# Recognition of an acylphosphatase by an antibody Fv

A tryptophan on a helix, its broad indole ring close to a loop bearing both acidic and basic side chains, marks this site on an acylphosphatase from Pseudoscardovia. The binder is an antibody Fv.

Target sequence: MDRIRRGYRGAASRETAPAEQTDCTEPSAEQTDPQTYGDGVVRKHIVVTGLVQGVGFRYETLRRARRIGVVGWVRNCMDGSVELEVQGEPLRVASMIEWLWQGPEWSRVDDVTVESIPPLGRLEAESTFIVTR

Starting Fv: VH: DVQLQESGPSLVKPSQTLSLTCSVTGDLDTGSPWSWIRKFPGNRLEYMGYVRVLEDPYYNPSLKSRISITRDTSKNQYYLDLNSVTTEDTATYYCANPRLDYWGQGTLVTVSA VL: DIVLTQSPATLSVTPGNSVSLSCRASQSVSSKLHWYQQKSHESPRLLIKYASLLMSGIPSRFSGSGSGTDFTLSINSVETEDFGMYFCQQDKELPYTFGGGTKLEIK

All structures are computed, and each effect comes from comparing predicted interfaces rather than from measurement. Binder residues are labelled HC (heavy chain) or LC (light chain) and numbered sequentially along each chain; unlabelled residues belong to the target. Each variant is built on and compared with the template, the best design so far.

## HC p.Pro33Thr, p.Arg52Tyr, p.Glu55Asp and p.Arg99Lys

In a word, the prediction for this variant is worse. In the template, HC Pro33 rests on Glu98, HC Arg52 grazes Glu98 and Gln102, HC Glu55 pairs with Arg64, and HC Arg99 lies against Trp101 while hydrogen-bonding to the Val109 backbone. The variant has no reliable pose. Aspartate keeps glutamate's charge with less reach, which might strain the salt bridge, but any of the substitutions could be responsible.

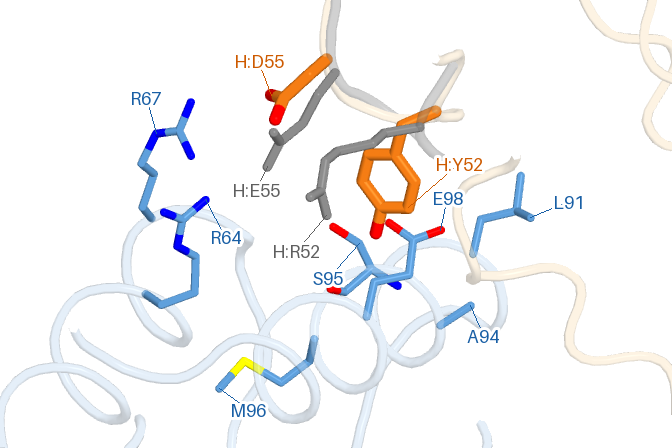
HC p.Arg52Tyr and p.Glu55Asp laid onto the template's pose near Arg64, Arg67 and Glu98, with old side chains gray, new ones orange and target residues blue. The close-ups each come from a single predicted structure, whose polar contacts are dashed; the text follows the consensus of the predictions, so the two can differ.

## HC p.Ser32Asn

This substitution reduces predicted affinity for the target. HC Ser32, in CDR-H1, only brushes Glu98, and with asparagine the complex cannot be placed with confidence. So light a contact does not explain the loss.

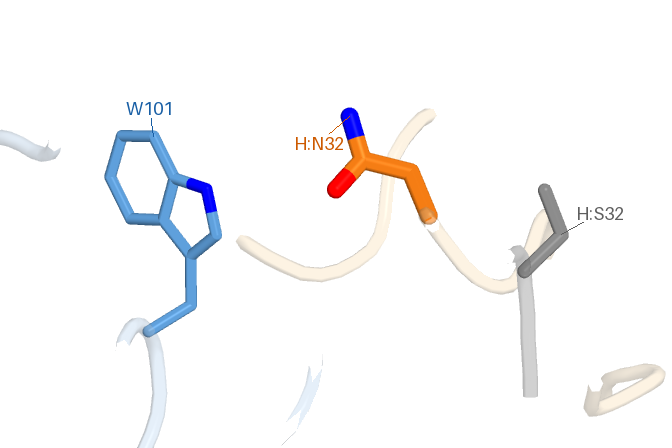
HC p.Ser32Asn beside Trp101.

## HC p.Pro98Tyr with LC p.Ser30Arg and p.Ser31Asp

The computed effect is favorable for binding. None of the old residues holds a steady contact. Now HC Tyr98 packs against Gln102, LC Arg30 hydrogen-bonds to the Glu105 backbone and lies along Trp106, and LC Asp31 forms a salt bridge with Arg108. Longer or charged side chains appear to engage surface that was unused, though their shares cannot be separated. This variant becomes the template.

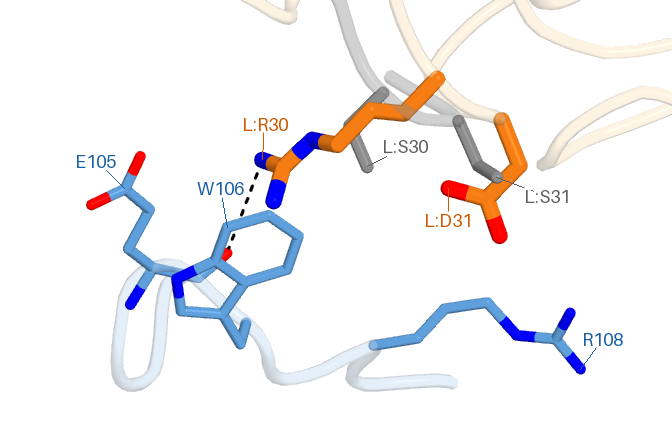
LC p.Ser30Arg and p.Ser31Asp with Glu105, Trp106 and Arg108.

## HC p.Leu54Gly and p.Tyr98Met with LC p.Tyr50Trp and p.Leu53Val

Summed up briefly, the forecast is far worse. The template sets HC Leu54 against Leu91, Arg92 and Ser95, HC Tyr98 against Gln102 and LC Tyr50 against Arg108, while LC Leu53 skims Asp110. No dependable pose survives. Glycine removes the leucine's packing surface and tryptophan needs more room than tyrosine, both plausible but unproven causes.

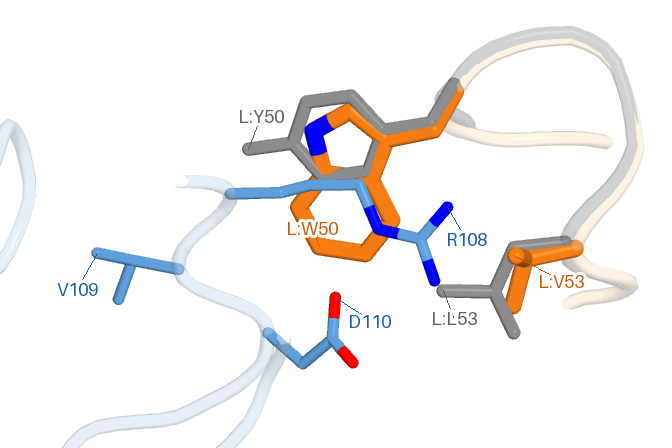
LC p.Tyr50Trp and p.Leu53Val laid onto the template's pose near Arg108, Val109 and Asp110.

## HC p.Arg99Ile with LC p.Arg30Val and p.Tyr50Asp

These substitutions sharply reduce predicted affinity. They replace HC Arg99 on Trp101, LC Arg30 on Glu105 and Trp106, and LC Tyr50 on Arg108, and the binding mode becomes uncertain. Valine lacks arginine's reach and its side-chain hydrogen bonding. Aspartate could in principle pair with Arg108, but gives up the ring that packs there.

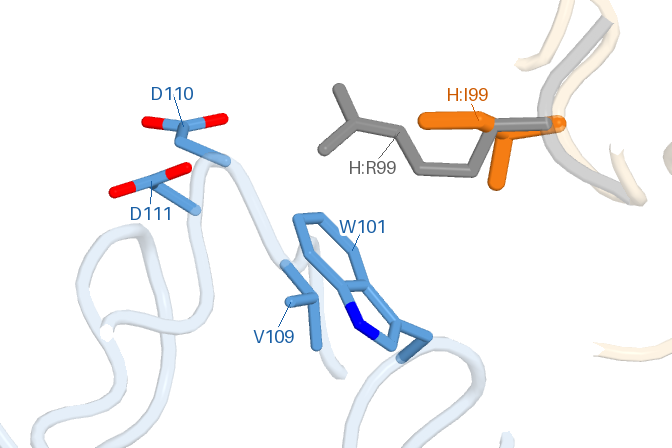
HC p.Arg99Ile laid onto the template's pose near Trp101, Val109 and Asp110.

## HC p.Arg99Gln

Here the modelled effect is strongly favorable for binding. Glutamine packs on Trp101 as arginine does, but the pose shifts. HC Ser32 now meets Trp101, HC Tyr50 hydrogen-bonds to Gln102 and HC Arg52 settles against Glu98, while HC Val53 leaves Leu91. A shorter, uncharged side chain in CDR-H3 seemingly lets the heavy chain sit better on the helix. The substitution is carried forward.

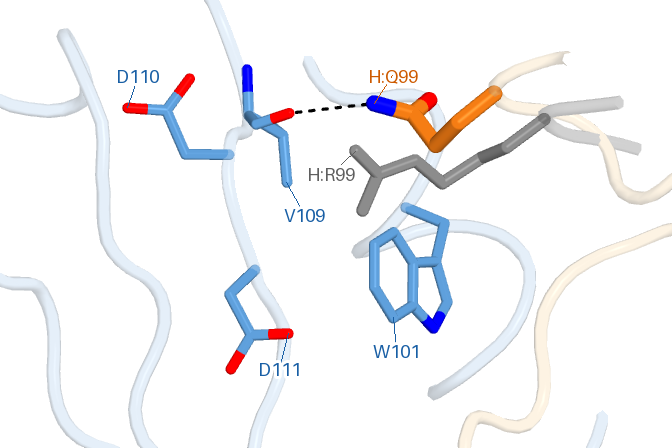
HC p.Arg99Gln with Trp101, Val109, Asp110 and Asp111.

## HC p.Asp29Phe and p.Ser32Asn with LC p.Tyr50Phe and p.Asp91Ser

The one-word prediction is better. LC Phe50 extends its packing from Arg108 to Val109 and Asp110, perhaps because a ring without the hydroxyl fits closer to the loop. As the pose moves, framework residue LC Lys49 gains a hydrogen bond to the Asp110 backbone, and hydrogen bonds from HC Thr30 to Trp101 and from HC Arg52 to Gln102 disappear.

HC 29 and LC 91 have no steady contact before or after. HC Asn32 only grazes Glu98 and Trp101, where serine packs on the indole. Unfavorable alone earlier, this asparagine is either tolerated in its new setting or outweighed by its companions. All four enter the template.

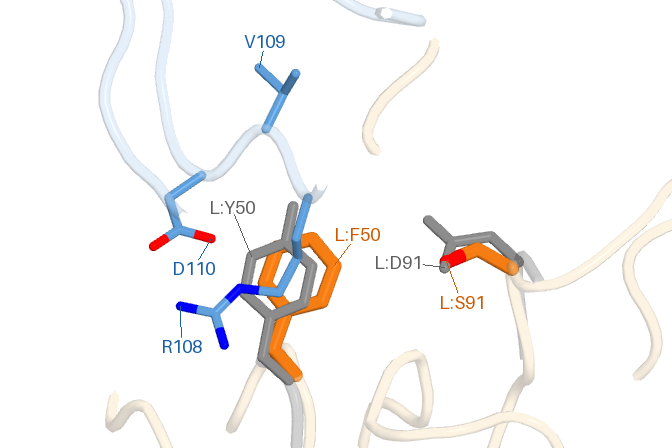
LC p.Tyr50Phe and p.Asp91Ser with Arg108, Val109 and Asp110, the old binder laid onto the new pose.

## LC p.Glu93Ser

This substitution is about neutral with respect to predicted affinity. Neither side chain at this CDR-L3 position holds on to the target. Elsewhere a salt bridge between HC Arg71 and Glu98 is lost, at little apparent cost. The template keeps its glutamate.

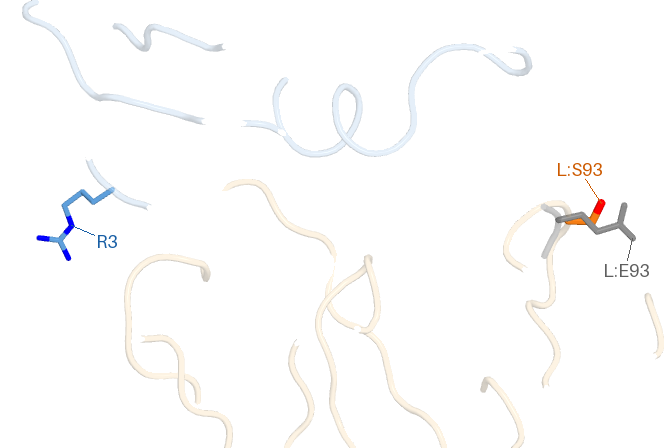
LC p.Glu93Ser with the target's Arg3.

## HC p.Asn32Met with LC p.Arg30Ser, p.Phe50Tyr and p.Glu93Ser

The expected effect on binding is strongly unfavorable. LC Ser30 gives up arginine's hold on Glu105 and Trp106, LC Tyr50 retreats to Arg108 alone, and LC 93 stays out of contact. In the shifted pose, HC Glu55 also loses its salt bridge with Arg67.

There are gains: HC Met32 packs on Trp101, HC Arg52 hydrogen-bonds to Gln102, and HC Gln99 to the Val109 backbone. These evidently do not compensate. Since LC p.Glu93Ser is neutral alone, suspicion falls on the other three substitutions, particularly the two that loosen the grip on the loop.

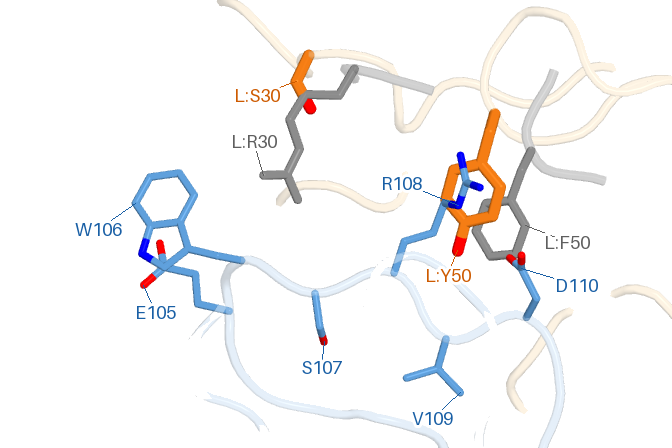
LC p.Phe50Tyr and p.Arg30Ser along the target from Glu105 to Asp110.

## HC p.Leu28Ser, p.Thr30Leu and p.Asp101Glu

Put in a word, the computed result is better. HC Thr30 scarcely reaches Ile97, whereas leucine packs on Ala94, whose small methyl group leaves room for a larger nonpolar partner. The pose adjusts, and HC Val53 loses its packing on Glu98. HC 28 and HC 101 make no steady contact in either form, but may act through loop shape, so the leucine cannot take sole credit. This variant is the new template.

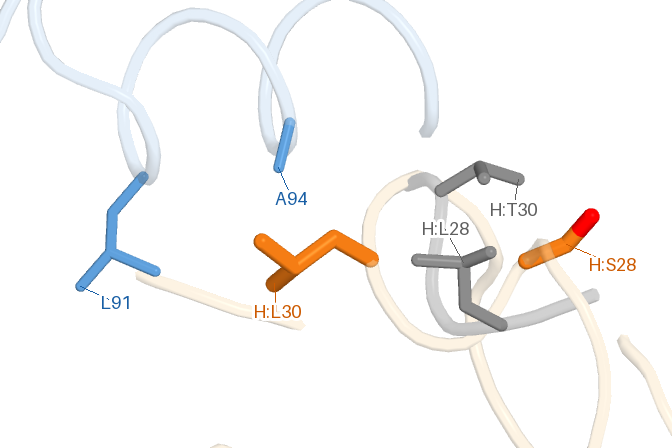
HC p.Thr30Leu and p.Leu28Ser with Leu91 and Ala94.

## HC p.Leu54Tyr with LC p.Lys32Tyr and p.Leu53Tyr

These substitutions greatly weaken predicted binding. Tyrosines displace HC Leu54 from Leu91, Arg92 and Ser95, LC Lys32 from its hydrogen bond to the Ser107 backbone, and LC Leu53 from the fringe of Arg108 and Asp110. No convincing pose emerges. Bulky rings may crowd these places, and with the earlier glycine variant this hints that HC 54 suits a medium-sized side chain.

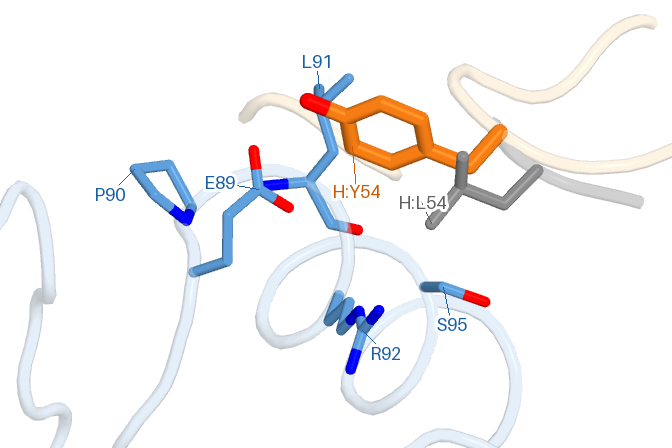
HC p.Leu54Tyr laid onto the template's pose near Leu91, Arg92 and Ser95.

## HC p.Tyr98Glu with LC p.Asp31Leu and p.Lys32Glu

The predicted effect is highly unfavorable for binding. In the template, HC Tyr98 now lies on Trp101, LC Asp31 pairs with Arg108, and LC Lys32 bonds to the Ser107 backbone. The variant's placement is unresolved. Leucine cannot form the salt bridge, and glutamate offers neither an aromatic face nor a hydrogen-bond donor, so each change is a possible cause.

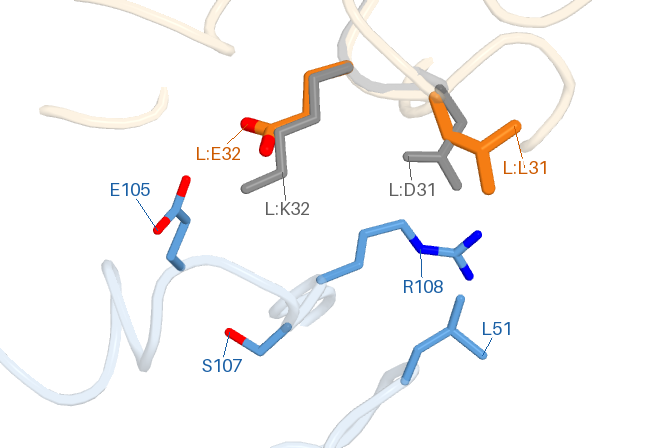
LC p.Lys32Glu and p.Asp31Leu laid onto the template's pose near Glu105, Ser107 and Arg108.

## HC p.Arg52His and p.Gln99Ser with LC p.Arg30Lys

In short, the prediction is much worse. HC Arg52 on Glu98 and HC Gln99 on Trp101 give way to shorter residues, and LC Arg30 on Glu105 and Trp106 becomes lysine. No trustworthy pose is found. Lysine keeps the charge but lacks the flat guanidinium group that suits an indole neighbor, and serine offers little to pack with. Which loss matters most is unknown.

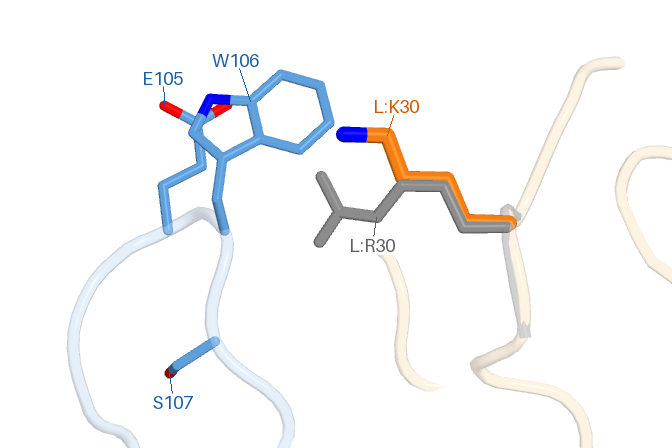
LC p.Arg30Lys laid onto the template's pose near Glu105, Trp106 and Ser107.

## HC p.Gln99Ile

This substitution leaves predicted affinity about the same. Isoleucine packs on Trp101 as glutamine does, suggesting that the position needs moderate bulk more than an amide. It also suggests that the earlier variant containing HC Ile99 suffered from its light-chain changes, although the template differed. Glutamine stays.

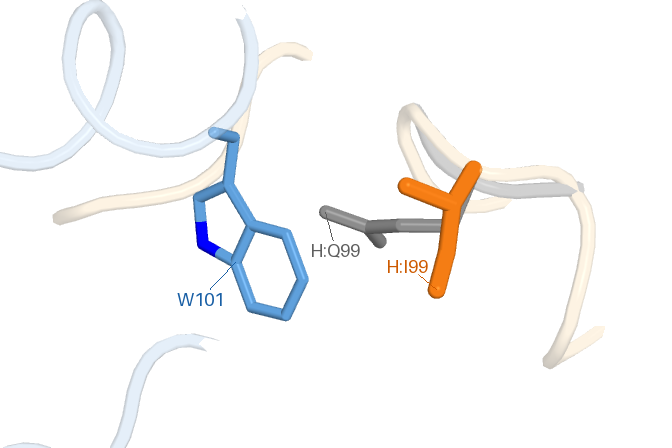
HC p.Gln99Ile beside Trp101.

## The resulting design

The best design overall is the template that acquired HC p.Leu28Ser, p.Thr30Leu and p.Asp101Glu. It also carries HC p.Asp29Phe, p.Ser32Asn, p.Pro98Tyr and p.Arg99Gln, and LC p.Ser30Arg, p.Ser31Asp, p.Tyr50Phe and p.Asp91Ser. Its interface is modelled with confidence, and it is predicted to bind far better than the starting Fv.

Final Fv: VH: DVQLQESGPSLVKPSQTLSLTCSVTGDSFLGNPWSWIRKFPGNRLEYMGYVRVLEDPYYNPSLKSRISITRDTSKNQYYLDLNSVTTEDTATYYCANYQLEYWGQGTLVTVSA VL: DIVLTQSPATLSVTPGNSVSLSCRASQSVRDKLHWYQQKSHESPRLLIKFASLLMSGIPSRFSGSGSGTDFTLSINSVETEDFGMYFCQQSKELPYTFGGGTKLEIK

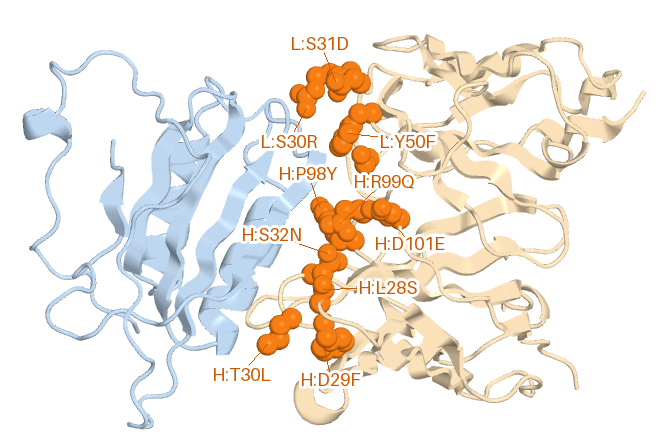
The whole final complex, target pale blue and binder pale orange, with side chains that differ from the start as orange spheres.

## What this target asks of a binder

The predictions favor a heavy chain that covers the target's helix. At Trp101 they prefer an uncharged, medium-sized residue at HC 99, glutamine or isoleucine, alongside tyrosine at HC 98. HC Leu30, Val53 and Leu54 provide nonpolar packing from Leu91 to Ser95, HC Pro33 and Arg52 rest on Glu98, and the acidic HC Glu55 reaches Arg64 and Arg67.

On the adjoining loop, they favor arginine at LC 30 for Glu105 and Trp106, aspartate at LC 31 for Arg108, and phenylalanine at LC 50 along Arg108 to Asp110. LC Lys32 and Lys49 donate hydrogen bonds to the target's backbone.

The predictions argue against arginine at HC 99 and, more tentatively because these changes come in groups, against replacing LC Arg30, removing or reversing the charges at LC 31 and 32, or making HC 54 much smaller or larger.